Substitutions in a nanobody against a fish cystatin

The target was cystatin-B-like isoform X1 from Megalobrama amblycephala: MIWICFIIKVSLVGAFNTDRLPDNTVYFIQDLITSTMNTECGVGAWTTEKVVTPEEKKICHEVKSDIEKMVGANLKAYIPLSFRIQIVAGTKHLVKVYVGVNKCVHAMIYQALPCNGEKLTVTGVQHPKTASEPLIPFGH

The starting binder was this nanobody: QVQLQESGGGLVQAGGSLRLSCAASGNLSSDDDIGWYRQAPGKEREFVAAIYIGDITNYADSVKGRFTISRDNAKNTVYLQMNSLKPEDTAVYYCASGEYNYWGQGTQVTVSS

A model of the two together, with the target as the first chain:
């Protein structure tokens, strides 16, 4: 754990509705961890779109079979083009992969933290896309 | 190792055209991915366009239909043809190959209204 920020949960309910506060301590701690991960300590903004690096190409190739399963086809052309990342508890990779005949796939890949072996999971795929369609974050 | 140098920037009126060049001073393979990026004052550097193996191209949404990237393997050069220029296209333009390790000084493009 690199950094944990505690957000004191000052419920707006406390200002407007006082009859639902008695068990906030446990909920407050759980909500604080979730909120801190999302707002201050664990969740970054999505980067702008970037041309693939050797590392992103490696990631795309490691998950090719998972992407093929979600597309429902074997992908004879498979050329990673660009990516965006978001730092979460791990890293989300949104990638644009050329799959031939002016068609692309947009894939969301979750990379676990190093302490969890950096396991790669394809969480979503959009297809077909054209090469010129922008990388827009999707899913959860 | 490939060194890249941008040229072709200048002042142009809105609606005008300009062609940028990215010349390589090493052995640029047709397999090398070459991208154009731009940075306006006070903004982060942003992706503009890229060309890949087999002359596959990728464009940022903001330049789609106005900009065209191309490659001349005989001259070891990648071009960015910029048409229908807008004041919002004003920036320093950079080219880079896959690693981002070779950012030059860029070439200034200024679009006046």
């Amino acid at each position: 754990m690199i950094w944990i920020c505690f957000i004191i949960k000052v419920s707006l309910v406390g200002a407007f509705n006082t009859d639902r506060l008695p068990d906030n301590t446990v909920y407050f701690i759980q909500d604080l961890i979730t909120s801190t991960m999302n707002t201050e300590c664990g969740v970054g903004a999505w980067t702008t779109e970037k041309v693939v690096t050797p590392e992103e190409k490696k990631i795309c190739h490691e998950v090719k079979s998972d992407i093929e399963k979600m597309v429902g086809a074997n992908l004879k052309a498979y050329i990673p083009l660009s990516f965006r990342i978001q730092i979460v508890a791990g890293t989300k990779h949104l990638v644009k992969v050329y799959v031939g005949v002016n068609k692309c796939v947009h894939a969301m890949i979750y990379q676990a933290l190093p302490c969890n072996g950096e396991k790669l999971t394809v969480t979503g795929v959009q297809h077909p896309k054209t090469a010129s369609e922008p990388l827009i974050p999707f899913g959860h | 190792q490939v060194q890249l140098q941008e040229s072709g920037g200048g002042l142009v009126q809105a609606g005008g055209s300009l062609r940028l060049s990215c010349a390589a001073s090493g052995n640029l393979s047709s397999d090398d991915d070459i991208g154009w990026y731009r940075q306006a004052p006070g903004k982060e550097r942003e992706f503009v366009a890229a060309i890949y193996i087999g002359d596959i191209t990728n464009y940022a949404d903001s330049v789609k239909g106005r900009f065209t990237i191309s490659r001349d393997n005989a001259k070891n050069t990648v071009y960015l043809q910029m048409n229908s220029l807008k004041p919002e296209d004003t920036a320093v333009y950079y080219c880079a190959s896959g690693e981002y390790n070779y950012w030059g000084q860029g070439t200034q493009v200024t679009v006046s209204s």

Residues are numbered sequentially along each chain, not by an antibody scheme. The site spanned the target's strand residues I79, L81, S82, K96 and Y98, with E49 and V51 in a loop and K57 on a helix. The binder's CDR2 lay across the strands, and its CDR1 reached K57. From its framework, Y37 and F47 met the V51 loop, while D61 and K64 rested on target P134 and S132.

Nothing was measured in a lab: every structure and outcome here was a computed prediction.

We begin with D33Q/I56P. Modeling suggested that this mutant lost much of its affinity. Binder D33, in CDR1, had formed a salt bridge with target K57, and I56, in CDR2, had packed against target L81 and Y98. The mutant could not be placed reliably. Either the missing charge or proline's constraint on the backbone could have been responsible.

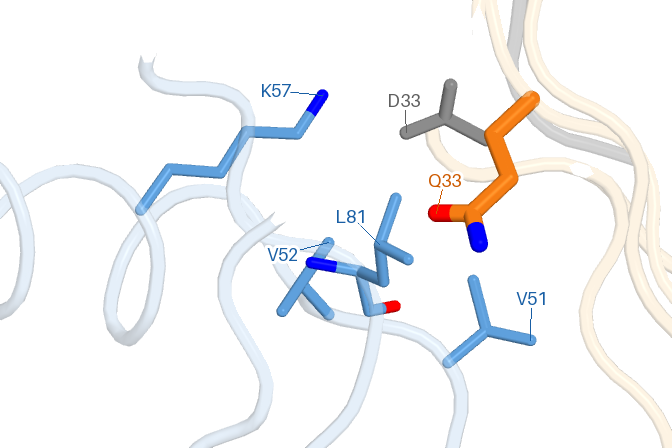
D33Q is overlaid on the earlier pose near target K57, with the old side chain gray, the new one orange and target residues blue. Only one of the repeated predictions is pictured each time, with dashes for its possible hydrogen bonds; the text follows the consensus of the predictions, so the two can differ.

Next came G35I/I56Y: a far worse binder by prediction, with no dependable pose. Binder G35, in CDR1, had only grazed target V51, and I56 had lain against the strands. Both substitutions added bulk, so crowding was a plausible cause.

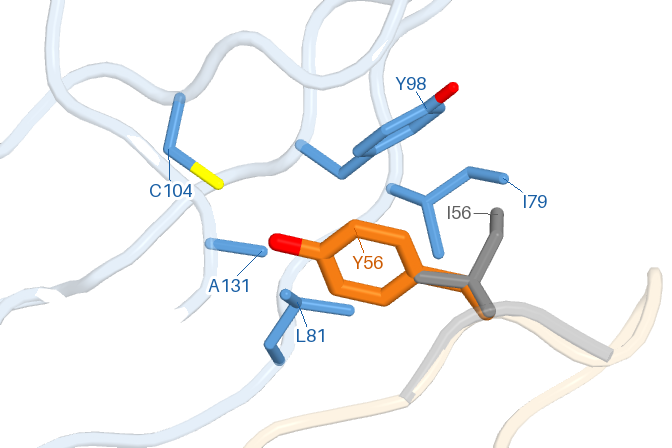
I56Y is overlaid on the earlier pose among target I79, L81 and Y98.

Relative to the starting design, L28I/Y100K seemed to favor complex formation in the model. Neither binder position, 28 in CDR1 or 100 in CDR3, touched the target consistently before or after, so the contacts did not explain the gain. This became the best design so far, and both substitutions were carried forward.

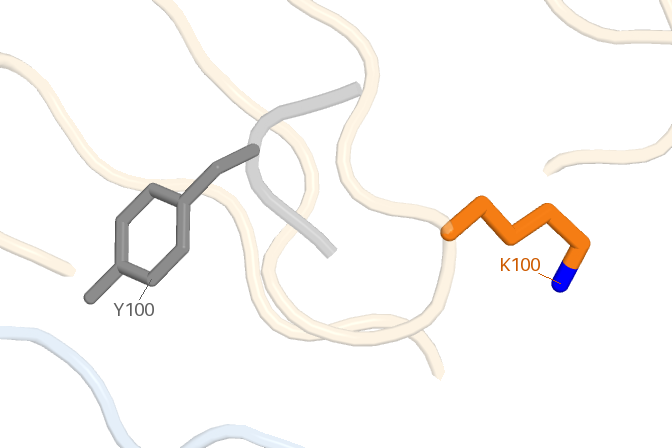
Y100K is shown with the old binder overlaid on the new pose and no target residue close enough to draw.

The binder was then changed by D33E/Y52D, and what followed was a severe impairment of predicted binding. Binder Y52, in CDR2, had both packed against target L81 and hydrogen-bonded to its backbone. Aspartate put a charge beside that hydrophobic residue, while glutamate at 33 lengthened the partner of target K57. Either might explain why no convincing complex emerged.

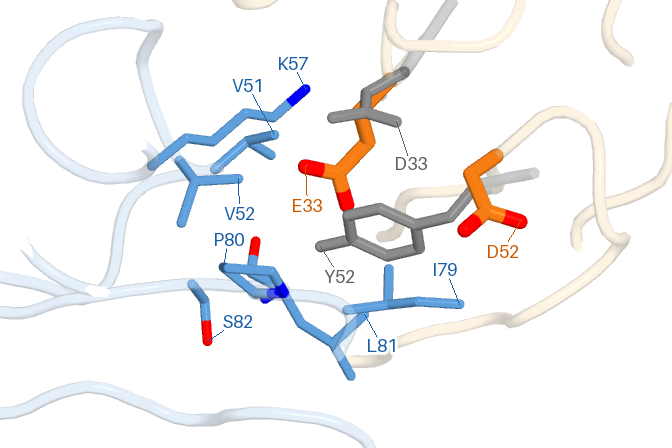
Y52D and D33E are overlaid on the earlier pose near target K57 and L81.

For Y52F/G98S, modelled binding deteriorated. Binder F52 packed against target V51 and L81 but, lacking a hydroxyl, lost the backbone hydrogen bond. In CDR3, G98 had brushed target V52, T53 and P54, whereas serine rested on V51. The lost hydrogen bond was a likely cost, although the serine could have contributed.

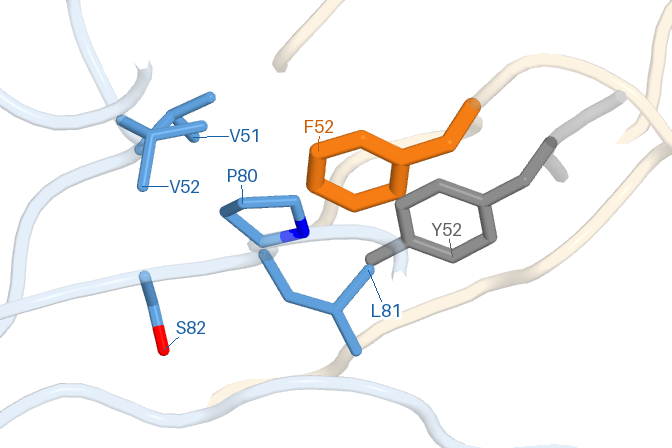
Y52F is shown with target V51, P80, L81 and S82.

Upon G35V/N58E, modeling suggested, affinity fell sharply, and the binder's placement became uncertain. Binder N58, in CDR2, had hydrogen-bonded to target E49, S82 and K96. An amide can both donate and accept hydrogen bonds, whereas charged glutamate only accepts them and might have repelled E49. Valine at 35 may also have crowded target V51.

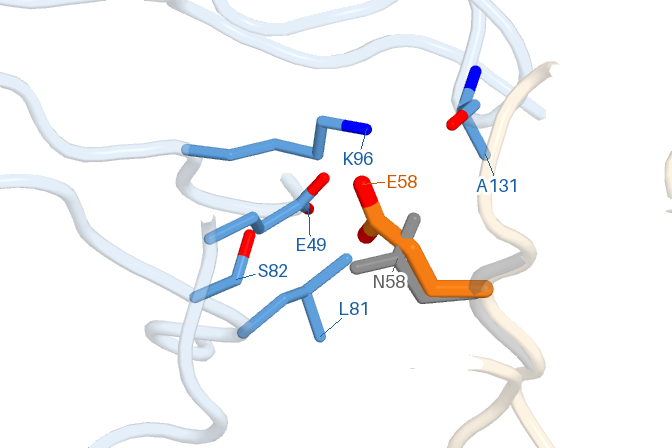
N58E is overlaid on the earlier pose among target E49, S82 and K96.

Then came G35S/E99D: a better predicted binder. Like the glycine before it, binder S35 just brushed target V51. In CDR3, E99 was by now forming a salt bridge with target K57, and aspartate preserved it. Perhaps the shorter acid held that bridge with less flexibility to lose, but the contacts gave no clear answer. Binder K64 even came near the like charge of target K96. Both substitutions were kept.

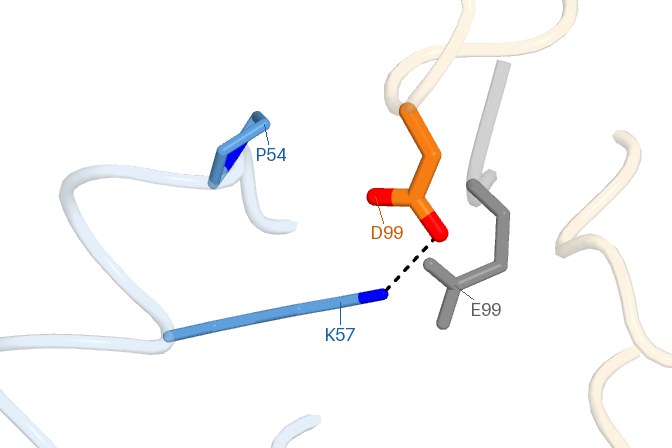
E99D is shown with target P54 and K57.

Relative to that design, Y52F/I56T seemed to strongly disfavor complex formation, and the model found no reliable pose. The binder gave up the hydroxyl at 52, where it had bonded to the target's L81 backbone. It also offered target L81 and Y98 a smaller, more polar residue at 56, so two holds on one patch may have weakened together.

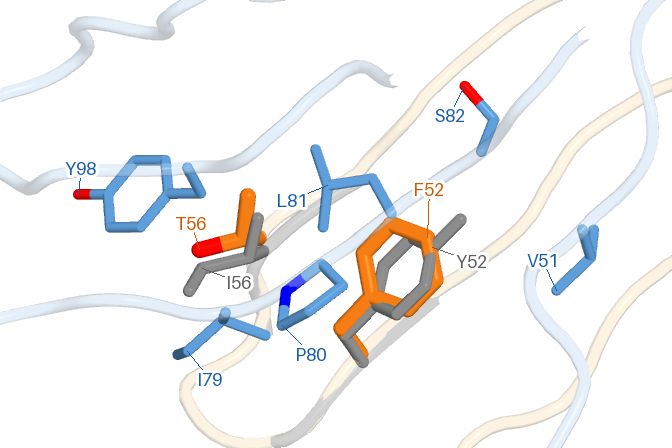
Y52F and I56T are overlaid on the earlier pose near target L81 and Y98.

The binder was next changed by Y59N/G98K, and predicted binding was enhanced. In CDR2, Y59 had skimmed target E49, while asparagine made no lasting contact. At binder position 98, glycine's faint touch on target P54 gave way to lysine packing against V51, presumably through its hydrocarbon stem. Serine had also reached V51 in a losing mutant, so that contact was no guarantee of a gain. Both substitutions joined the best design so far.

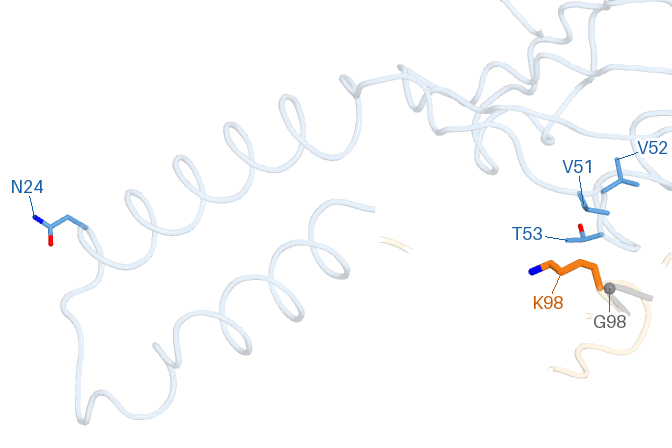
G98K is shown with target N24, V51, V52 and T53.

For I53F/I56F, computed binding deteriorated badly, leaving no trustworthy pose. Binder I53, in CDR2, had packed against target I79 at the start but now only grazed it, while I56 still lay on L81 and Y98. Both positions stayed hydrophobic, which pointed to size or shape as the problem.

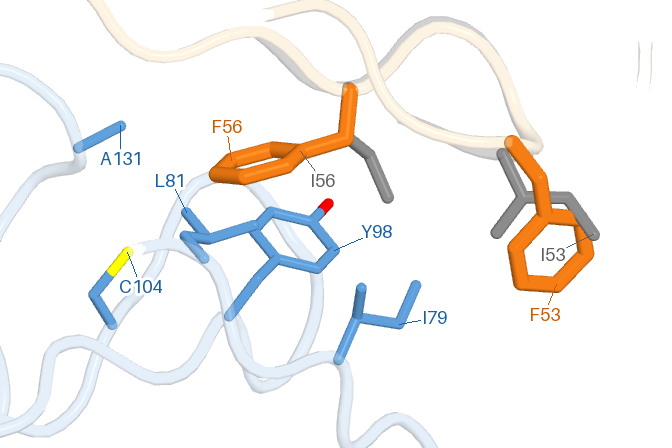
I56F and I53F are overlaid on the earlier pose near target I79, L81 and Y98.

Modeling suggested that, upon S35E/Y52E, the binder lost a great deal of affinity. In the best design so far, binder S35 had settled against target V51, and Y52 held L81. The mutant could not be positioned with confidence, plausibly because burying acids against these hydrophobic residues would strip away their water without compensation.

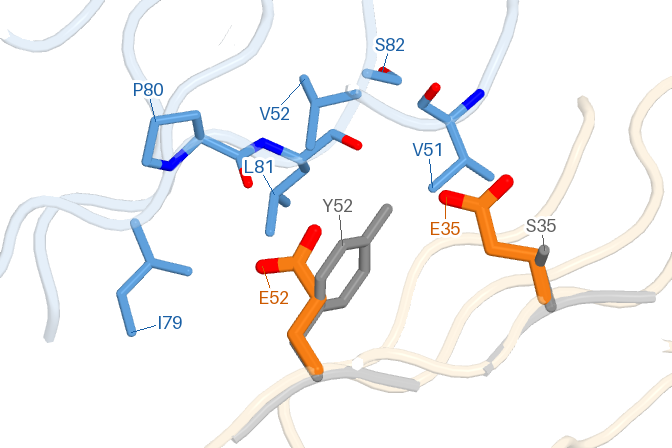
Y52E and S35E are overlaid on the earlier pose near target V51 and L81.

Next was S35R/D99H: a far worse binder in the model, with no settled pose. Arginine may have been too large for the binder's spot beside target V51. Histidine, mostly neutral, was also unlikely to sustain the salt bridge from binder D99 to target K57.

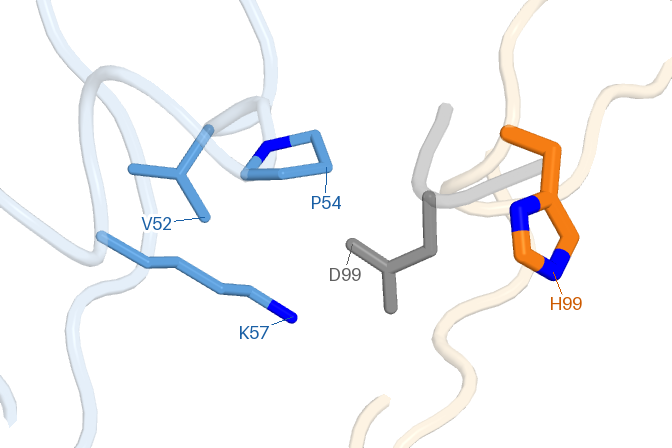
D99H is overlaid on the earlier pose near target V52, P54 and K57.

Relative to the best design so far, D33N/Y52W seemed to weigh heavily against complex formation, and the predicted placement was unreliable. Asparagine kept the shape of binder D33 but lacked its charge for target K57. Tryptophan kept position 52 aromatic but probably could not reproduce tyrosine's bond to the target's L81 backbone.

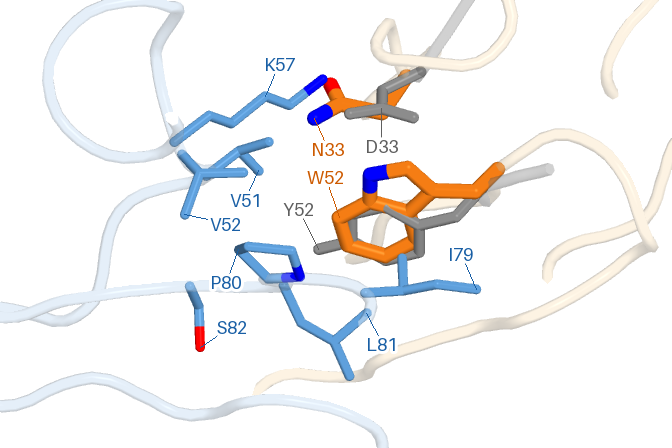
Y52W and D33N are overlaid on the earlier pose near target K57 and L81.

The binder was then changed by S35G/I53W, and a large impairment of predicted binding followed. Glycine removed the side chain resting on target V51, and tryptophan put a large ring near target I79. No clear pose emerged. Earlier designs had docked with G35, so suspicion fell more on the tryptophan.

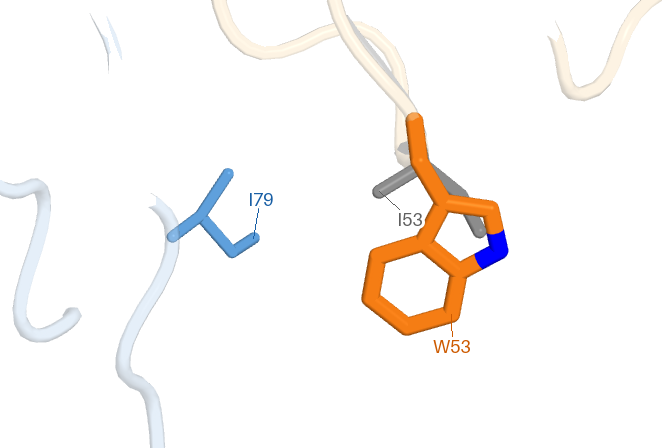
I53W is overlaid on the earlier pose beside target I79.

For S35G/I53E, binding probably deteriorated, according to the model. Binder G35 made no steady contact, while E53 packed against target I79. Elsewhere, binder D61 left target P134, binder R45 met target Y27, and binder E44 approached the like charge of target D31. This mutant and the previous one differed only at 53, so the milder loss suggested that flexible glutamate was easier to accommodate than tryptophan.

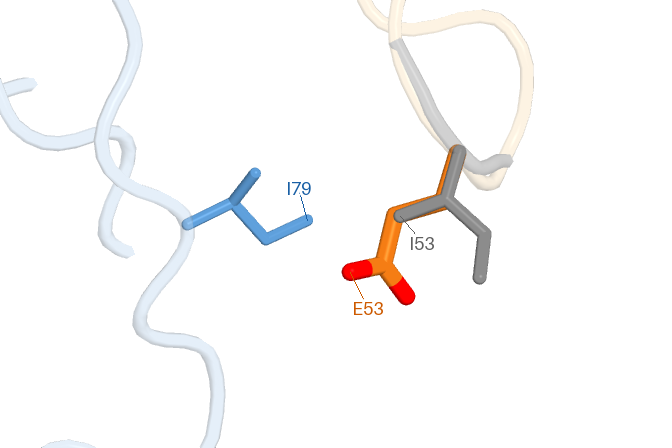
I53E is shown beside target I79, with the old binder overlaid on the new pose.

Upon I56F/T57I, modeling suggested a steep loss of affinity, with no credible pose. Binder T57, in CDR2, had hardly touched target A131, whereas I56 had fitted against L81 and Y98. A ring at 56 again looked like a poor fit, although its effect was not isolated.

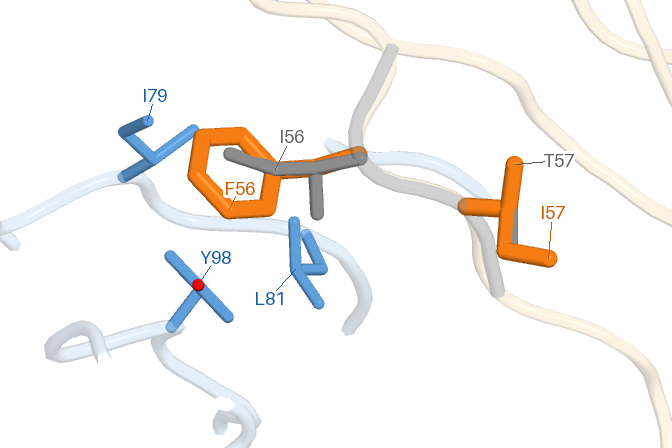
I56F and T57I are overlaid on the earlier pose near target I79, L81 and Y98.

Then came Y52W/K98H: a far worse predicted binder, which adopted a different pose. Binder W52 still lay against target L81, and H98, like lysine, against V51. The hydrogen bond to the L81 backbone was gone, however. It may have helped orient the binder, though losing lysine's charge or reach could also have mattered.

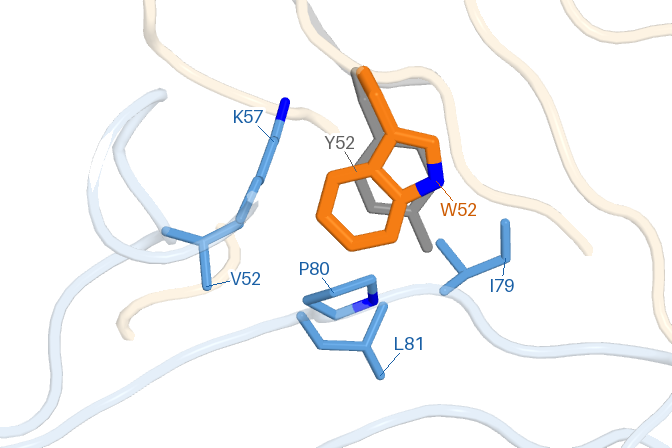
Y52W is shown near target I79, P80 and L81, with the old binder overlaid on the new pose.

Relative to the best design so far, A50V/I56L seemed to greatly disfavor the modelled complex, whose arrangement became uncertain. Binder A50, in CDR2, had lightly touched target V51, where valine may have lacked room. Leucine at 56 merely moved a branch, but that could have spoiled the fit against target L81 and Y98.

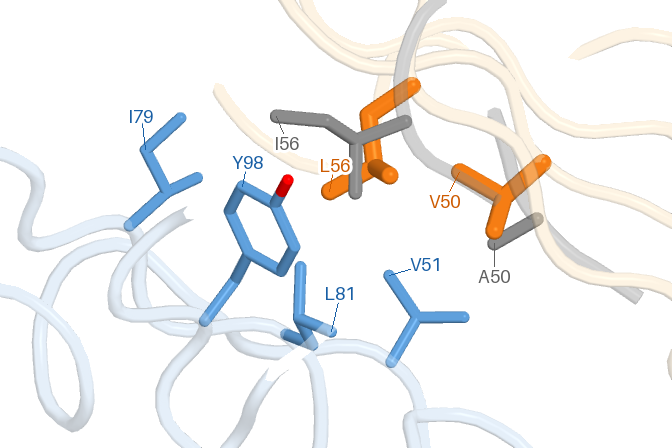
I56L and A50V are shown with target V51, I79, L81 and Y98.

The best design overall therefore carried L28I/G35S/Y59N/G98K/E99D/Y100K. It was predicted to be far better than the start, with a confidently modelled interface. Its sequence was: QVQLQESGGGLVQAGGSLRLSCAASGNISSDDDISWYRQAPGKEREFVAAIYIGDITNNADSVKGRFTISRDNAKNTVYLQMNSLKPEDTAVYYCASKDKNYWGQGTQVTVSS

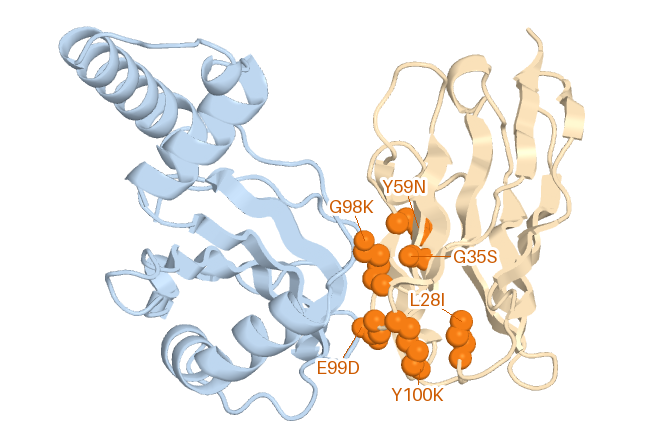
The whole final complex is shown with the target pale blue, the binder pale orange and the side chains that differ from the start as orange spheres.

So what did this target want from a binder? Substitutions came in pairs, so the lessons for single positions are inferences. In the binder's CDR2, the predictions favored tyrosine at 52, offering a ring to target L81 and a hydrogen bond to its backbone. They favored isoleucine at 56, against target L81 and Y98, and asparagine at 58, bonding to target E49, S82 and K96. Every mutant that altered one of these three fared worse.

Target K57 was best served by two short acids, binder D33 and D99. Around target V51, the favored arrangement combined the binder's aromatic Y37 and F47, which were never varied, with small residues at 35 and 50 and lysine at 98. Binder D61 and K64, also unvaried, held target P134 and S132. Binder I28, N59 and K100 came with gains but made no steady contact.

The predictions argued against bulk or charge at binder position 35, aromatic rings at 53 or 56, acids at 52, and removing the negative charge at 33 or 99. Even mutants with conservative replacements at 33, 52 or 56 lost ground, which suggested that this site asked for a particular shape as well as suitable chemistry.